# Designing an antibody Fv against Enterococcus prebacteriocin

The target was prebacteriocin from Enterococcus: MSKEKVTLMMDQLSIAYADEQVAAISELQDMLLNAAQELEKTDDTGLVAANLTGKIAIYSLGHHNQVPIAVSTLYYQIKRDAEKYKGIAITAMMVPVWGIL

The starting Fv, with heavy (HC) and light (LC) chains each numbered sequentially, was: VH: QVQLQQSGPRLVRPSQTLSLTCAISGDSGSKAIQIWSWIRQSPSRGLEWLGRTLYFESWTNDYAVSVKSRITVNPDTSRNQFTLQLNSVTPEDTALYYCARGDFDIYTGIFIGFEYWGQGTLVTVSS VL: QSALTQPASVSGSPGQSITISCTGTSSDFGGFGFINWYQQHPDKAPKVLLYEDSRRASGVSSRFSGSKSGNTASLTISGLQAEDQADYHCSSHDFFTPDVFGGGTKLTVL

Structure prediction before any mutation:
């Protein structure tokens, strides 16, 4: 079960990484490469999916909700694996807060 | 407790600009990206998301296609508030206007929706 | 963008179960979009009930459940109580498209 999920997610990452629009954007290339390396190291599809879906969403918000179709496809392919990390407070957030005067 | 308090005129003439303000108090920090939105409600159209501003590295905006040519949402950090301006209004812009906040968790990819709402401002557009 | 379609009204008796539908186009759901549900009592702002199709917001009774299949999402309320009489709104979102709301459904508890 988990071995099949790891193989599937690695294939999904590889397809997105090979996309021409992704290849033109170093931030997206690095994001996908880092996710693949972490998946290979940990075999933890849920944690990798949770981290990667968050990074994709932040990228989209910073770019007027626009990402290459290969990246939005990947996001929805892996989103369900991220669900088991719901409620885990990963608080290493360096996102600026509103009104920090 | 985050509190959103709305202010602005309740009557606006056609072709003029509708301006509303949402003042923010309470919460001093967040572990999530805060999405500050304007949403309106009318009997004929139901709830309609109009646009938002958010801060991540800088302030960015996004708007509903239906109003994109007429709308501006601006943060005002010096007054701890954000504003709506809707230009060239018509009677079809008559609605109950809400400001709202929803939080996006960047590590889980979770958005629960708009959990914090202002009290609402009923705006009538008529001559 | 298009509005999500909800029935204008539904009704049920105390103790019964009811289901409210929310139907969009494939572009509204994208095949991958998430549905939120809001409850709104008269003269009050909406309150989040469910998010990501079926997850309950904090403090929401397990009597509220959600599902999505194809371009249709459903909110089911079991064990109806008088306090459930309210308007119910669905919304569709993803991080790549703006939020879209349904027209709302008025639930009457008879």
């Amino acid at each position: 079960m988990s071995k099949e999920k790891v193989t599937l997610m690695m294939d999904q990452l590889s397809i997105a990484y090979a996309d021409e629009q992704v290849a033109a954007i170093s931030e997206l290339q690095d994001m996908l490469l880092n996710a693949a390396q972490e998946l290979e190291k940990t075999d933890d599809t849920g944690l990798v999916a949770a981290n990667l879906t968050g990074k994709i969403a932040i990228y989209s918000l910073g770019h007027h909700n626009q990402v290459p179709i290969a990246v939005s496809t990947l996001y929805y392919q892996i989103k369900r694996d991220a669900e088991k990390y719901k409620g885990i407070a990963i608080t290493a957030m360096m996102v600026p807060v509103w009104g920090i005067l | 407790q985050v509190q959103l308090q709305q202010s602005g005129p309740r009557l606006v003439r056609p072709s003029q600009t509708l301006s509303l303000t949402c003042a923010i108090s309470g919460d001093s920090g967040s572990k999530a990206i805060q999405i500050w939105s304007w949403i309106r409600q009318s009997p004929s159209r139901g709830l309609e998301w109009l646009g938002r501003t958010l801060y991540f590295e800088s302030w960015t905006n996004d708007y509903a296609v239906s109003v994109k040519s007429r709308i501006t949402v601006n943060p005002d950090t010096s007054r701890n508030q954000f504003t709506l301006q809707l230009n060239s209004v018509t009677p079809e812009d008559t609605a109950l206007y809400y400001c709202a906040r929803g939080d996006f968790d960047i590590y889980t990819g979770i958005f629960i929706g708009f959990e914090y709402w202002g009290q609402g401002t009923l705006v009538t557009v008529s001559s | 963008q298009s509005a999500l379609t909800q029935p204008a009204s539904v009704s049920g008796s105390p103790g019964q179960s009811i289901t409210i539908s929310c139907t969009g186009t494939s572009s509204d759901f994208g095949g991958f979009g998430f549905i939120n549900w809001y409850q709104q009592h008269p003269d009050k702002a909406p309150k989040v009930l469910l998010y990501e199709d079926s997850r309950r917001a904090s403090g929401v009774s397990s009597r509220f459940s959600g599902s999505k299949s194809g371009n249709t999402a459903s909110l089911t309320i079991s064990g109806l109580q008088a306090e459930d009489q309210a308007d119910y709104h669905c919304s569709s979102h993803d991080f790549f498209t703006p939020d879209v709301f349904g027209g709302g459904t008025k639930l009457t508890v008879l």

All structures and binding outcomes here were computed, and none was checked by experiment.

## HC loops and the LC edge

In step 1, HC F104Y + HC I106L + LC R55N was predicted to leave recognition of the target about the same. The pose shifted, with HC Tyr104 settling against target Leu61 and HC Leu106 reaching target Thr91 and Met94, while LC Asn55 lost the arginine's salt bridge to target Glu83. Gains and losses may have cancelled, and the starting design remained the current lead.

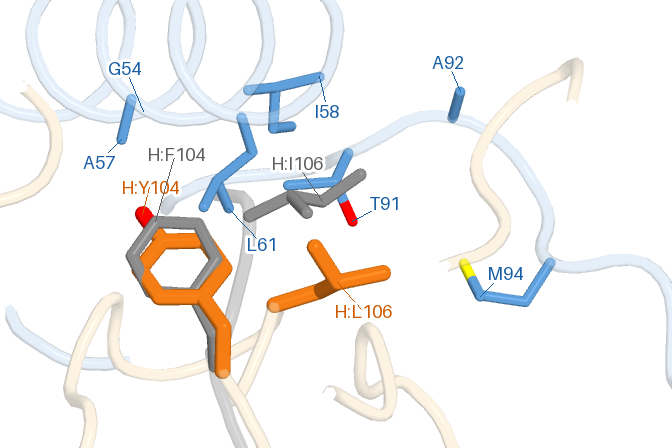
HC I106L + HC F104Y near target Ile58, Leu61 and Met94, with old side chains gray, new ones orange and target residues blue. In every panel, a dashed line is a polar contact in that particular model; the description keeps to bonds found in a majority of the models.

In step 2, the HC K31S variant performed on par with the current lead in the predictions. The lysine had only grazed target Thr91 and Met93, and the serine made no lasting contact, so there was probably little to lose.

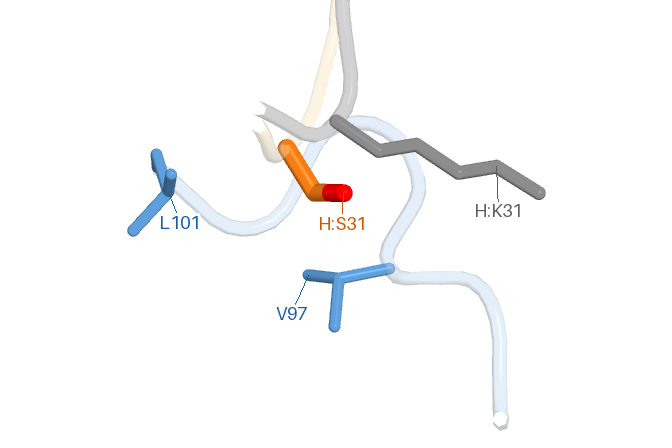
HC K31S near target Val97 and Leu101, with the old binder laid onto the new pose.

## The LC loops around target Tyr76

LC F32Y, in step 3, probably left the binder holding the target just as tightly, by the calculations. The ring stayed against target Tyr76 and now also met target Thr73, but the extra contact brought no evident advantage, and the change was not kept.

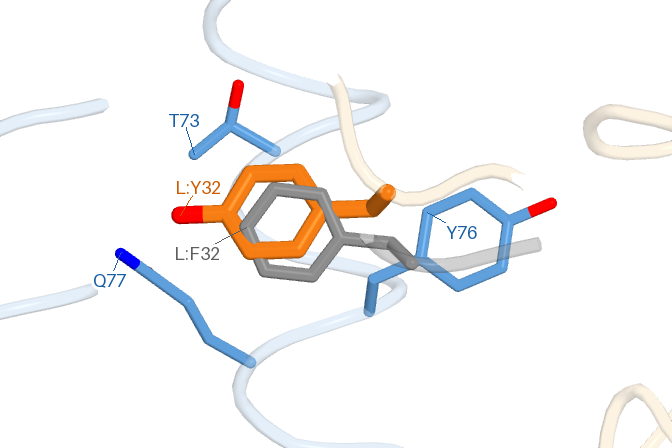
LC F32Y beside target Thr73, Tyr76 and Gln77.

In step 4, predicted binding after LC F95Q was weaker. The phenylalanine had rested against target Ala57 and Tyr75, a surface that a flexible, polar glutamine would plausibly cover less well. The variant could not be placed reliably on the target, however, so that explanation remained tentative.

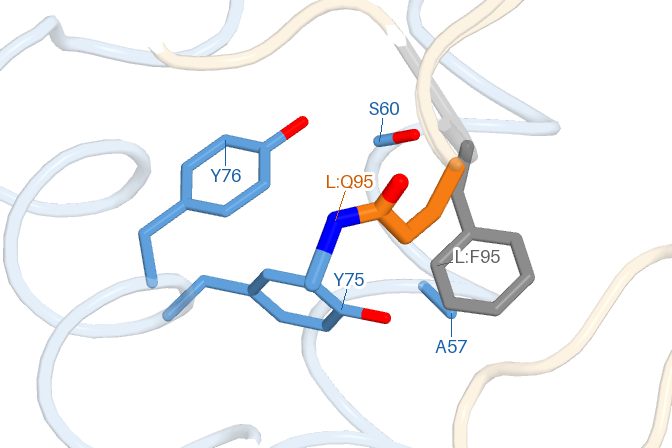
LC F95Q with target Ala57, Ser60, Tyr75 and Tyr76.

Taken alone, the LC D94T variant of step 5 was expected to bind about as tightly as the current lead. Threonine gave up the aspartate's hydrogen bond and packing with target Tyr76, while LC Glu52 gained a salt bridge to target Arg80. Either the lost contacts mattered little or the new one compensated.

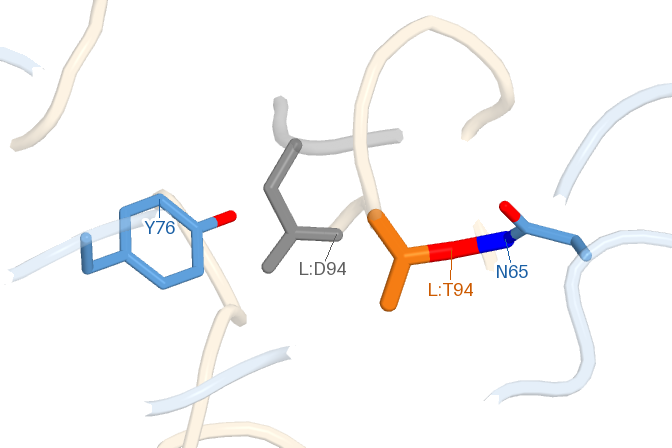
LC D94T with target Asn65 and Tyr76.

## The first HC loop and the third LC loop

Once the binder acquired HC G29N in step 6, the complex was predicted to be more stable, and this became the current lead. Neither residue contacted the target steadily, so direct contacts did not explain the gain. The pose shifted, bringing HC Thr60 and HC Asn61 to target His64 and HC Phe104 to target Leu61, at the cost of some other contacts. Replacing a flexible glycine may have acted through the loop's shape.

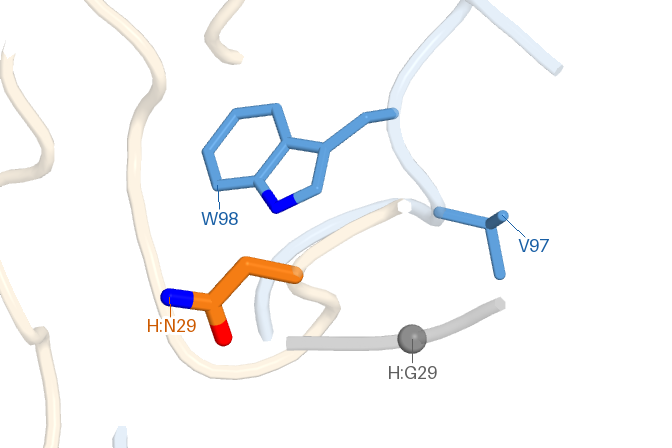
HC G29N with target Val97 and Trp98.

With LC F96Y in step 7, recognition of the target was predicted to deteriorate sharply. The phenylalanine had nestled among target Ile56, Ser60, Val67, Ser72, Tyr75 and Tyr76. The tyrosine lay instead against target Ala57 and Leu61, in a shifted pose. The pocket probably had no room, or no hydrogen-bond partner, for the added hydroxyl.

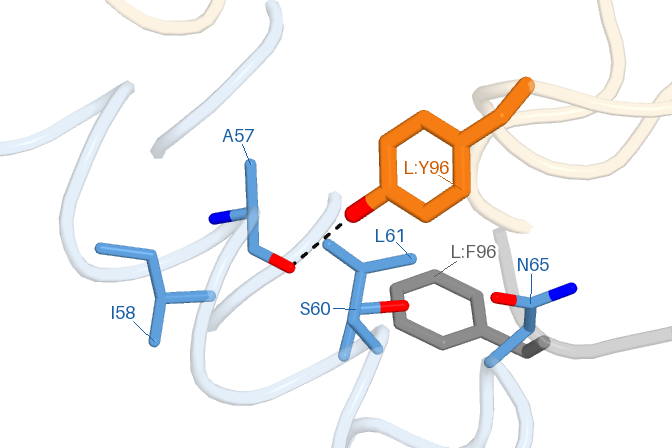
LC F96Y near target Ala57, Ser60 and Leu61, with the old binder laid onto the new pose.

## The second HC loop and the first LC loop

In step 8, the HC F56Y variant performed far better than the current lead in the predictions, and replaced it. The ring kept target Ile58 and left target Pro96. As the pose shifted, HC Thr60 gained a hydrogen bond to the backbone of target Gly62, and HC Thr108 engaged target Trp98. The hydroxyl itself had no evident partner, so the benefit may have come from repositioning. The same substitution had thus given opposite results at two sites.

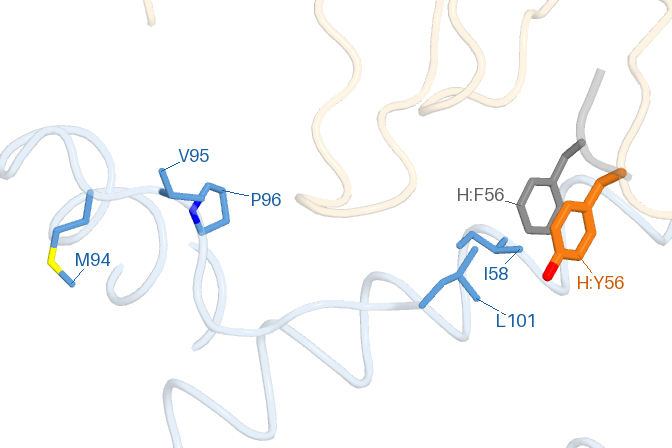
HC F56Y with target Ile58, Met94 and Pro96.

By the calculations, LC F34Q in step 9 probably left the binder holding the target less tightly. The phenylalanine had lain against target Lys79 and Glu83, whereas glutamine kept only the lysine. Charged side chains have nonpolar stems, which a broad ring may have covered better.

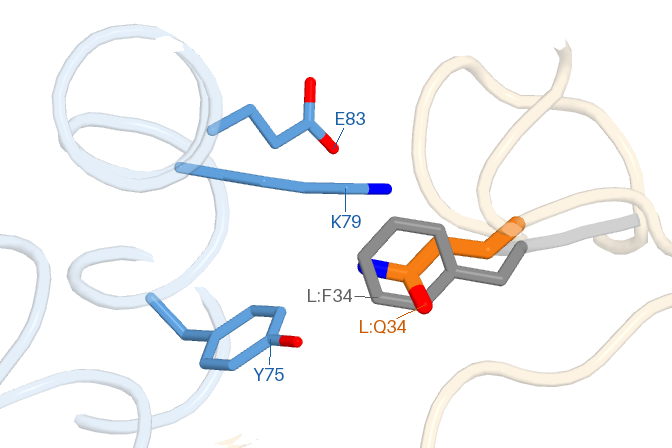
LC F34Q beside target Tyr75, Lys79 and Glu83.

## Around target Ile58 and Lys86

In step 10, predicted binding after HC I33L + HC I106Y + HC G109N was stronger, and all three entered the current lead. HC Leu33 kept target Ile58 and added target Leu61, while HC Tyr106 stayed on target Ile58. Where glycine had only brushed the target, HC Asn109 hydrogen-bonded to target Thr53 and the backbone of target Ala50, packed against target Gly54 and Lys86, and bonded to that lysine through its own backbone. HC Tyr56 also gained a hydrogen bond to target Glu27. A short amide seemed well suited to its polar neighbours, but no single change could take the credit.

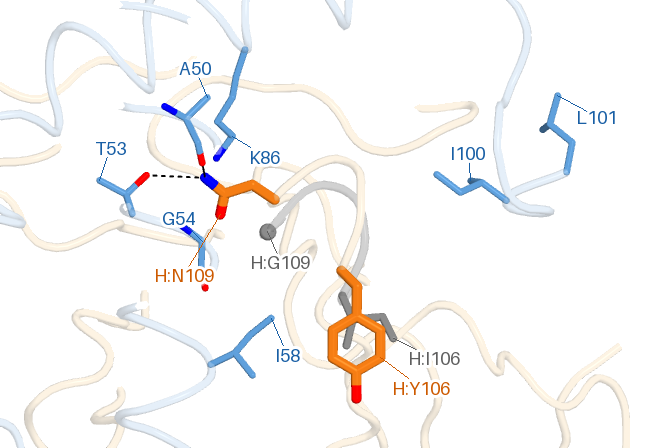
HC G109N + HC I106Y with target Ala50, Thr53, Ile58 and Lys86.

When the binder acquired HC N29D + HC Y56T + LC R55A in step 11, the modelled complex was less stable. HC position 29 still had no steady contact. HC Tyr56 had bonded to target Glu27 and spread across target Ile58, Tyr59, Gly62 and His63, a patch that threonine scarcely reached. LC Ala55 lost the arginine's bonds to target Glu83 and its packing with target Ile90. Either shortened side chain could have been responsible.

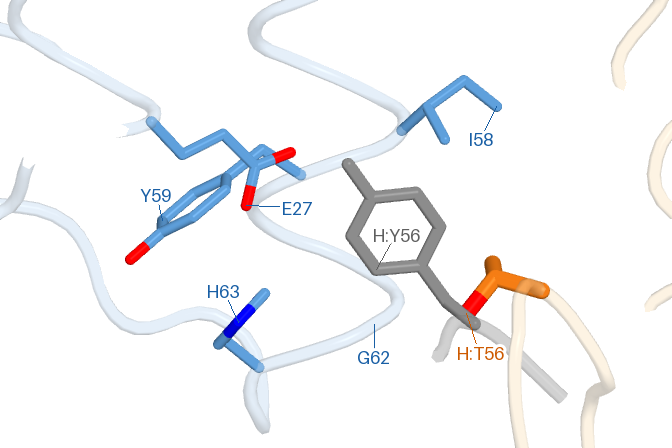
HC Y56T with target Glu27, Ile58, Tyr59, Gly62 and His63.

With HC T60V + HC I110F + LC T97K in step 12, recognition was expected to continue essentially unaltered. HC Val60 kept the packing against target Gly62 and His64 but, lacking a hydroxyl, lost the hydrogen bond. HC Phe110 touched target Lys86 as well as Ile90, and LC Lys97 lost a backbone bond to target Asn65. The extra packing may have offset the lost bonds, and the current lead stood.

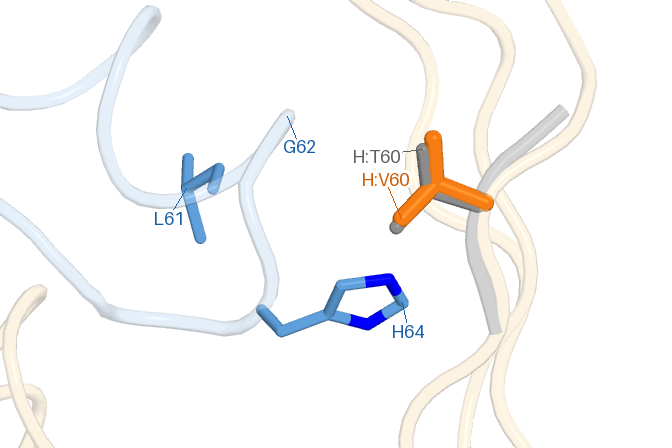
HC T60V beside target Leu61, Gly62 and His64.

In step 13, the HC R52H + HC I110Y + LC R55H variant was computed to perform far worse than the current lead. HC Arg52 had hydrogen-bonded to target Asn65 and LC Arg55 had paired with target Glu83, but neither histidine held a contact. HC Tyr110 traded target Ile90 for Lys86, and the pose shifted. Histidine, shorter and mostly uncharged, probably substituted poorly for arginine, although the three effects could not be separated.

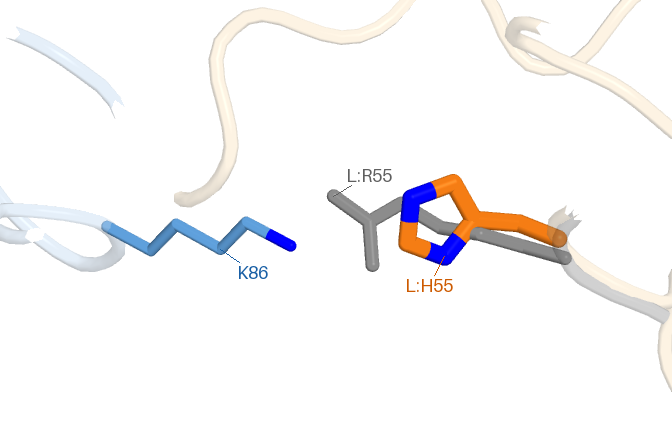
LC R55H near target Lys86, with the old binder laid onto the new pose.

## The first loops of both chains

LC F32H, in step 14, probably left modelled binding just as tight. Histidine preserved both the packing against target Tyr76 and the backbone hydrogen bond to target Lys79. As with tyrosine earlier, the site seemed tolerant, and phenylalanine stayed.

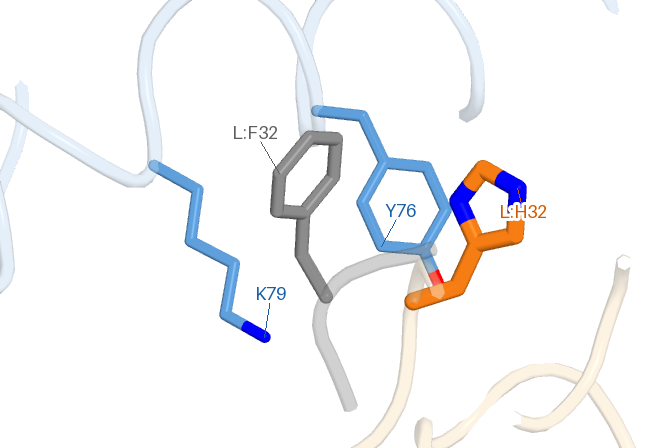
LC F32H beside target Tyr76 and Lys79.

In step 15, computed binding after HC I35L was weaker. Both isomers only skimmed target Leu61, so their own contacts offered no explanation. The different branching may have disturbed neighbouring residues, since HC Leu33 lost its packing with target Ile58 and HC Asn109 with target Gly54, even as other contacts formed.

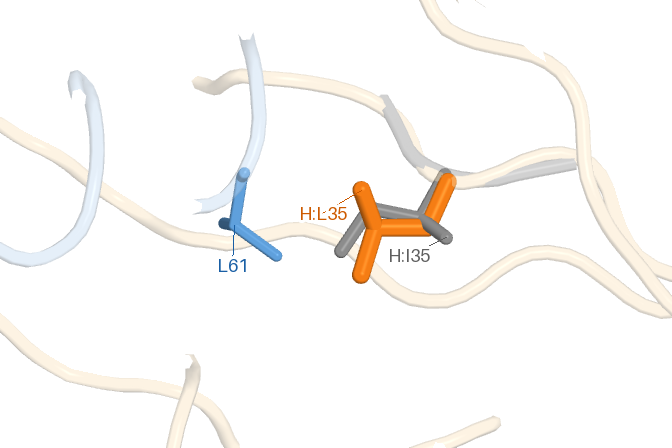
HC I35L near target Leu61, with the old binder laid onto the new pose.

On its own, the LC F29L variant of step 16 was predicted to bind about as tightly as the current lead. Leucine packed against target Ser72 and Tyr76, where phenylalanine had merely brushed the latter. Nearby LC Phe32 lost its contacts, however, suggesting an even trade.

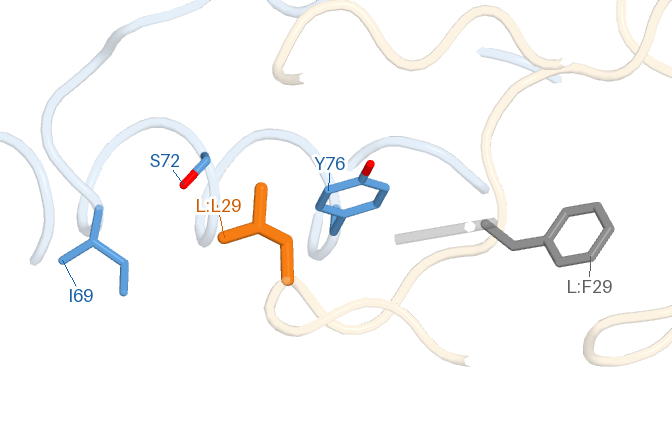
LC F29L with target Ile69, Ser72 and Tyr76.

## The third HC loop around target Gly54

With HC N29G + HC F104Q + LC F32M acquired in step 17, the complex was expected to be about as stable as before. HC Phe104 had covered target Gly54, Ala57 and Ile58, while glutamine met target Ile58 and Leu61. LC Met32 made no lasting contact, but LC Phe29 took over at target Tyr76. HC position 29 remained out of contact, and its return to glycine suggested that the earlier benefit depended on context or was balanced here by the other changes. The current lead was retained.

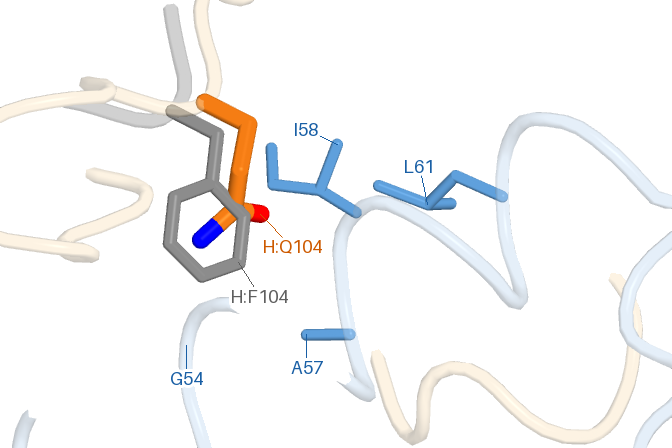
HC F104Q with target Gly54, Ala57, Ile58 and Leu61.

With HC N109Q in step 18, recognition of the target was predicted to deteriorate. Glutamine kept the backbone bond to target Lys86, but exchanged the hydrogen bonds to target Ala50 and Thr53 for one to the backbone of target Gly54. The amide was the same, so the extra methylene probably made the side chain too long for this site.

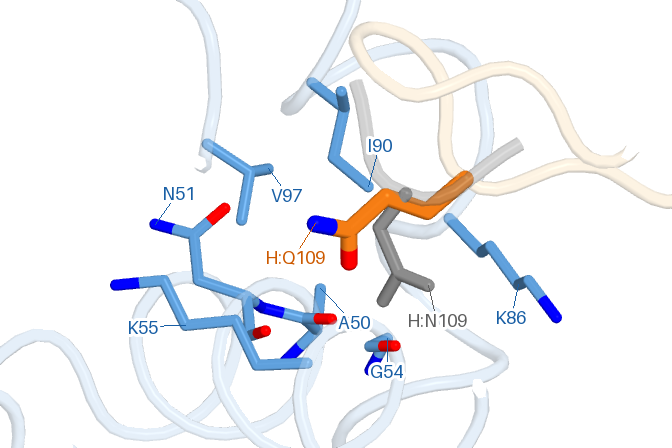
HC N109Q with target Ala50, Gly54 and Lys86.

## The whole interface

The best design was the one reached in step 10, carrying HC G29N + HC I33L + HC F56Y + HC I106Y + HC G109N. It was predicted to bind far better than the start, with a confidently modelled interface.

Its sequence was: VH: QVQLQQSGPRLVRPSQTLSLTCAISGDSNSKALQIWSWIRQSPSRGLEWLGRTLYYESWTNDYAVSVKSRITVNPDTSRNQFTLQLNSVTPEDTALYYCARGDFDYYTNIFIGFEYWGQGTLVTVSS VL: QSALTQPASVSGSPGQSITISCTGTSSDFGGFGFINWYQQHPDKAPKVLLYEDSRRASGVSSRFSGSKSGNTASLTISGLQAEDQADYHCSSHDFFTPDVFGGGTKLTVL

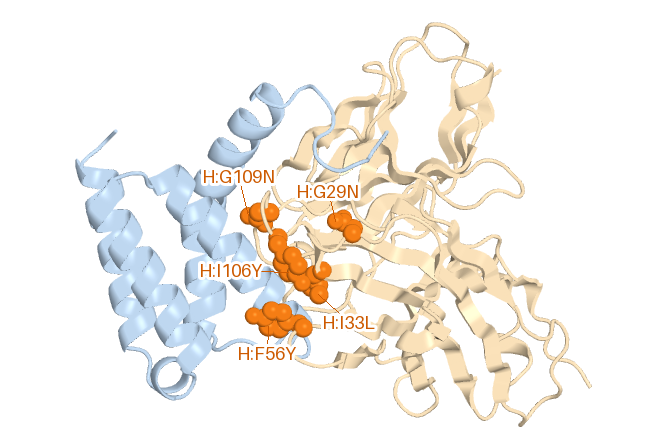
The final complex, with the target pale blue, the binder pale orange and the side chains that differ from the start as orange spheres.

So what did this target want from a binder? On the LC side, the predictions favored three phenylalanines: LC Phe96 in the pocket lined by target Ile56, Val67 and Tyr75, LC Phe95 against target Ala57 and Leu61, and LC Phe34 across target Lys79 and Glu83. On the HC side, they favored tyrosine at position 56, within reach of target Glu27, and a short amide at position 109, near target Ala50 and Thr53. HC Leu33, HC Phe104 and HC Tyr106 supplied packing around target Ile58. HC Arg52 and LC Arg55 looked worth keeping, though both were changed only in combinations, and one early combination lost LC Arg55 at no net cost.

The predictions disfavored a hydroxyl on LC Phe96, glutamine at LC positions 34 and 95, leucine at HC position 35 and a longer amide at HC position 109. They tolerated the changes tried at HC position 31 and LC positions 29, 32 and 94, where gaining or losing a contact made little difference.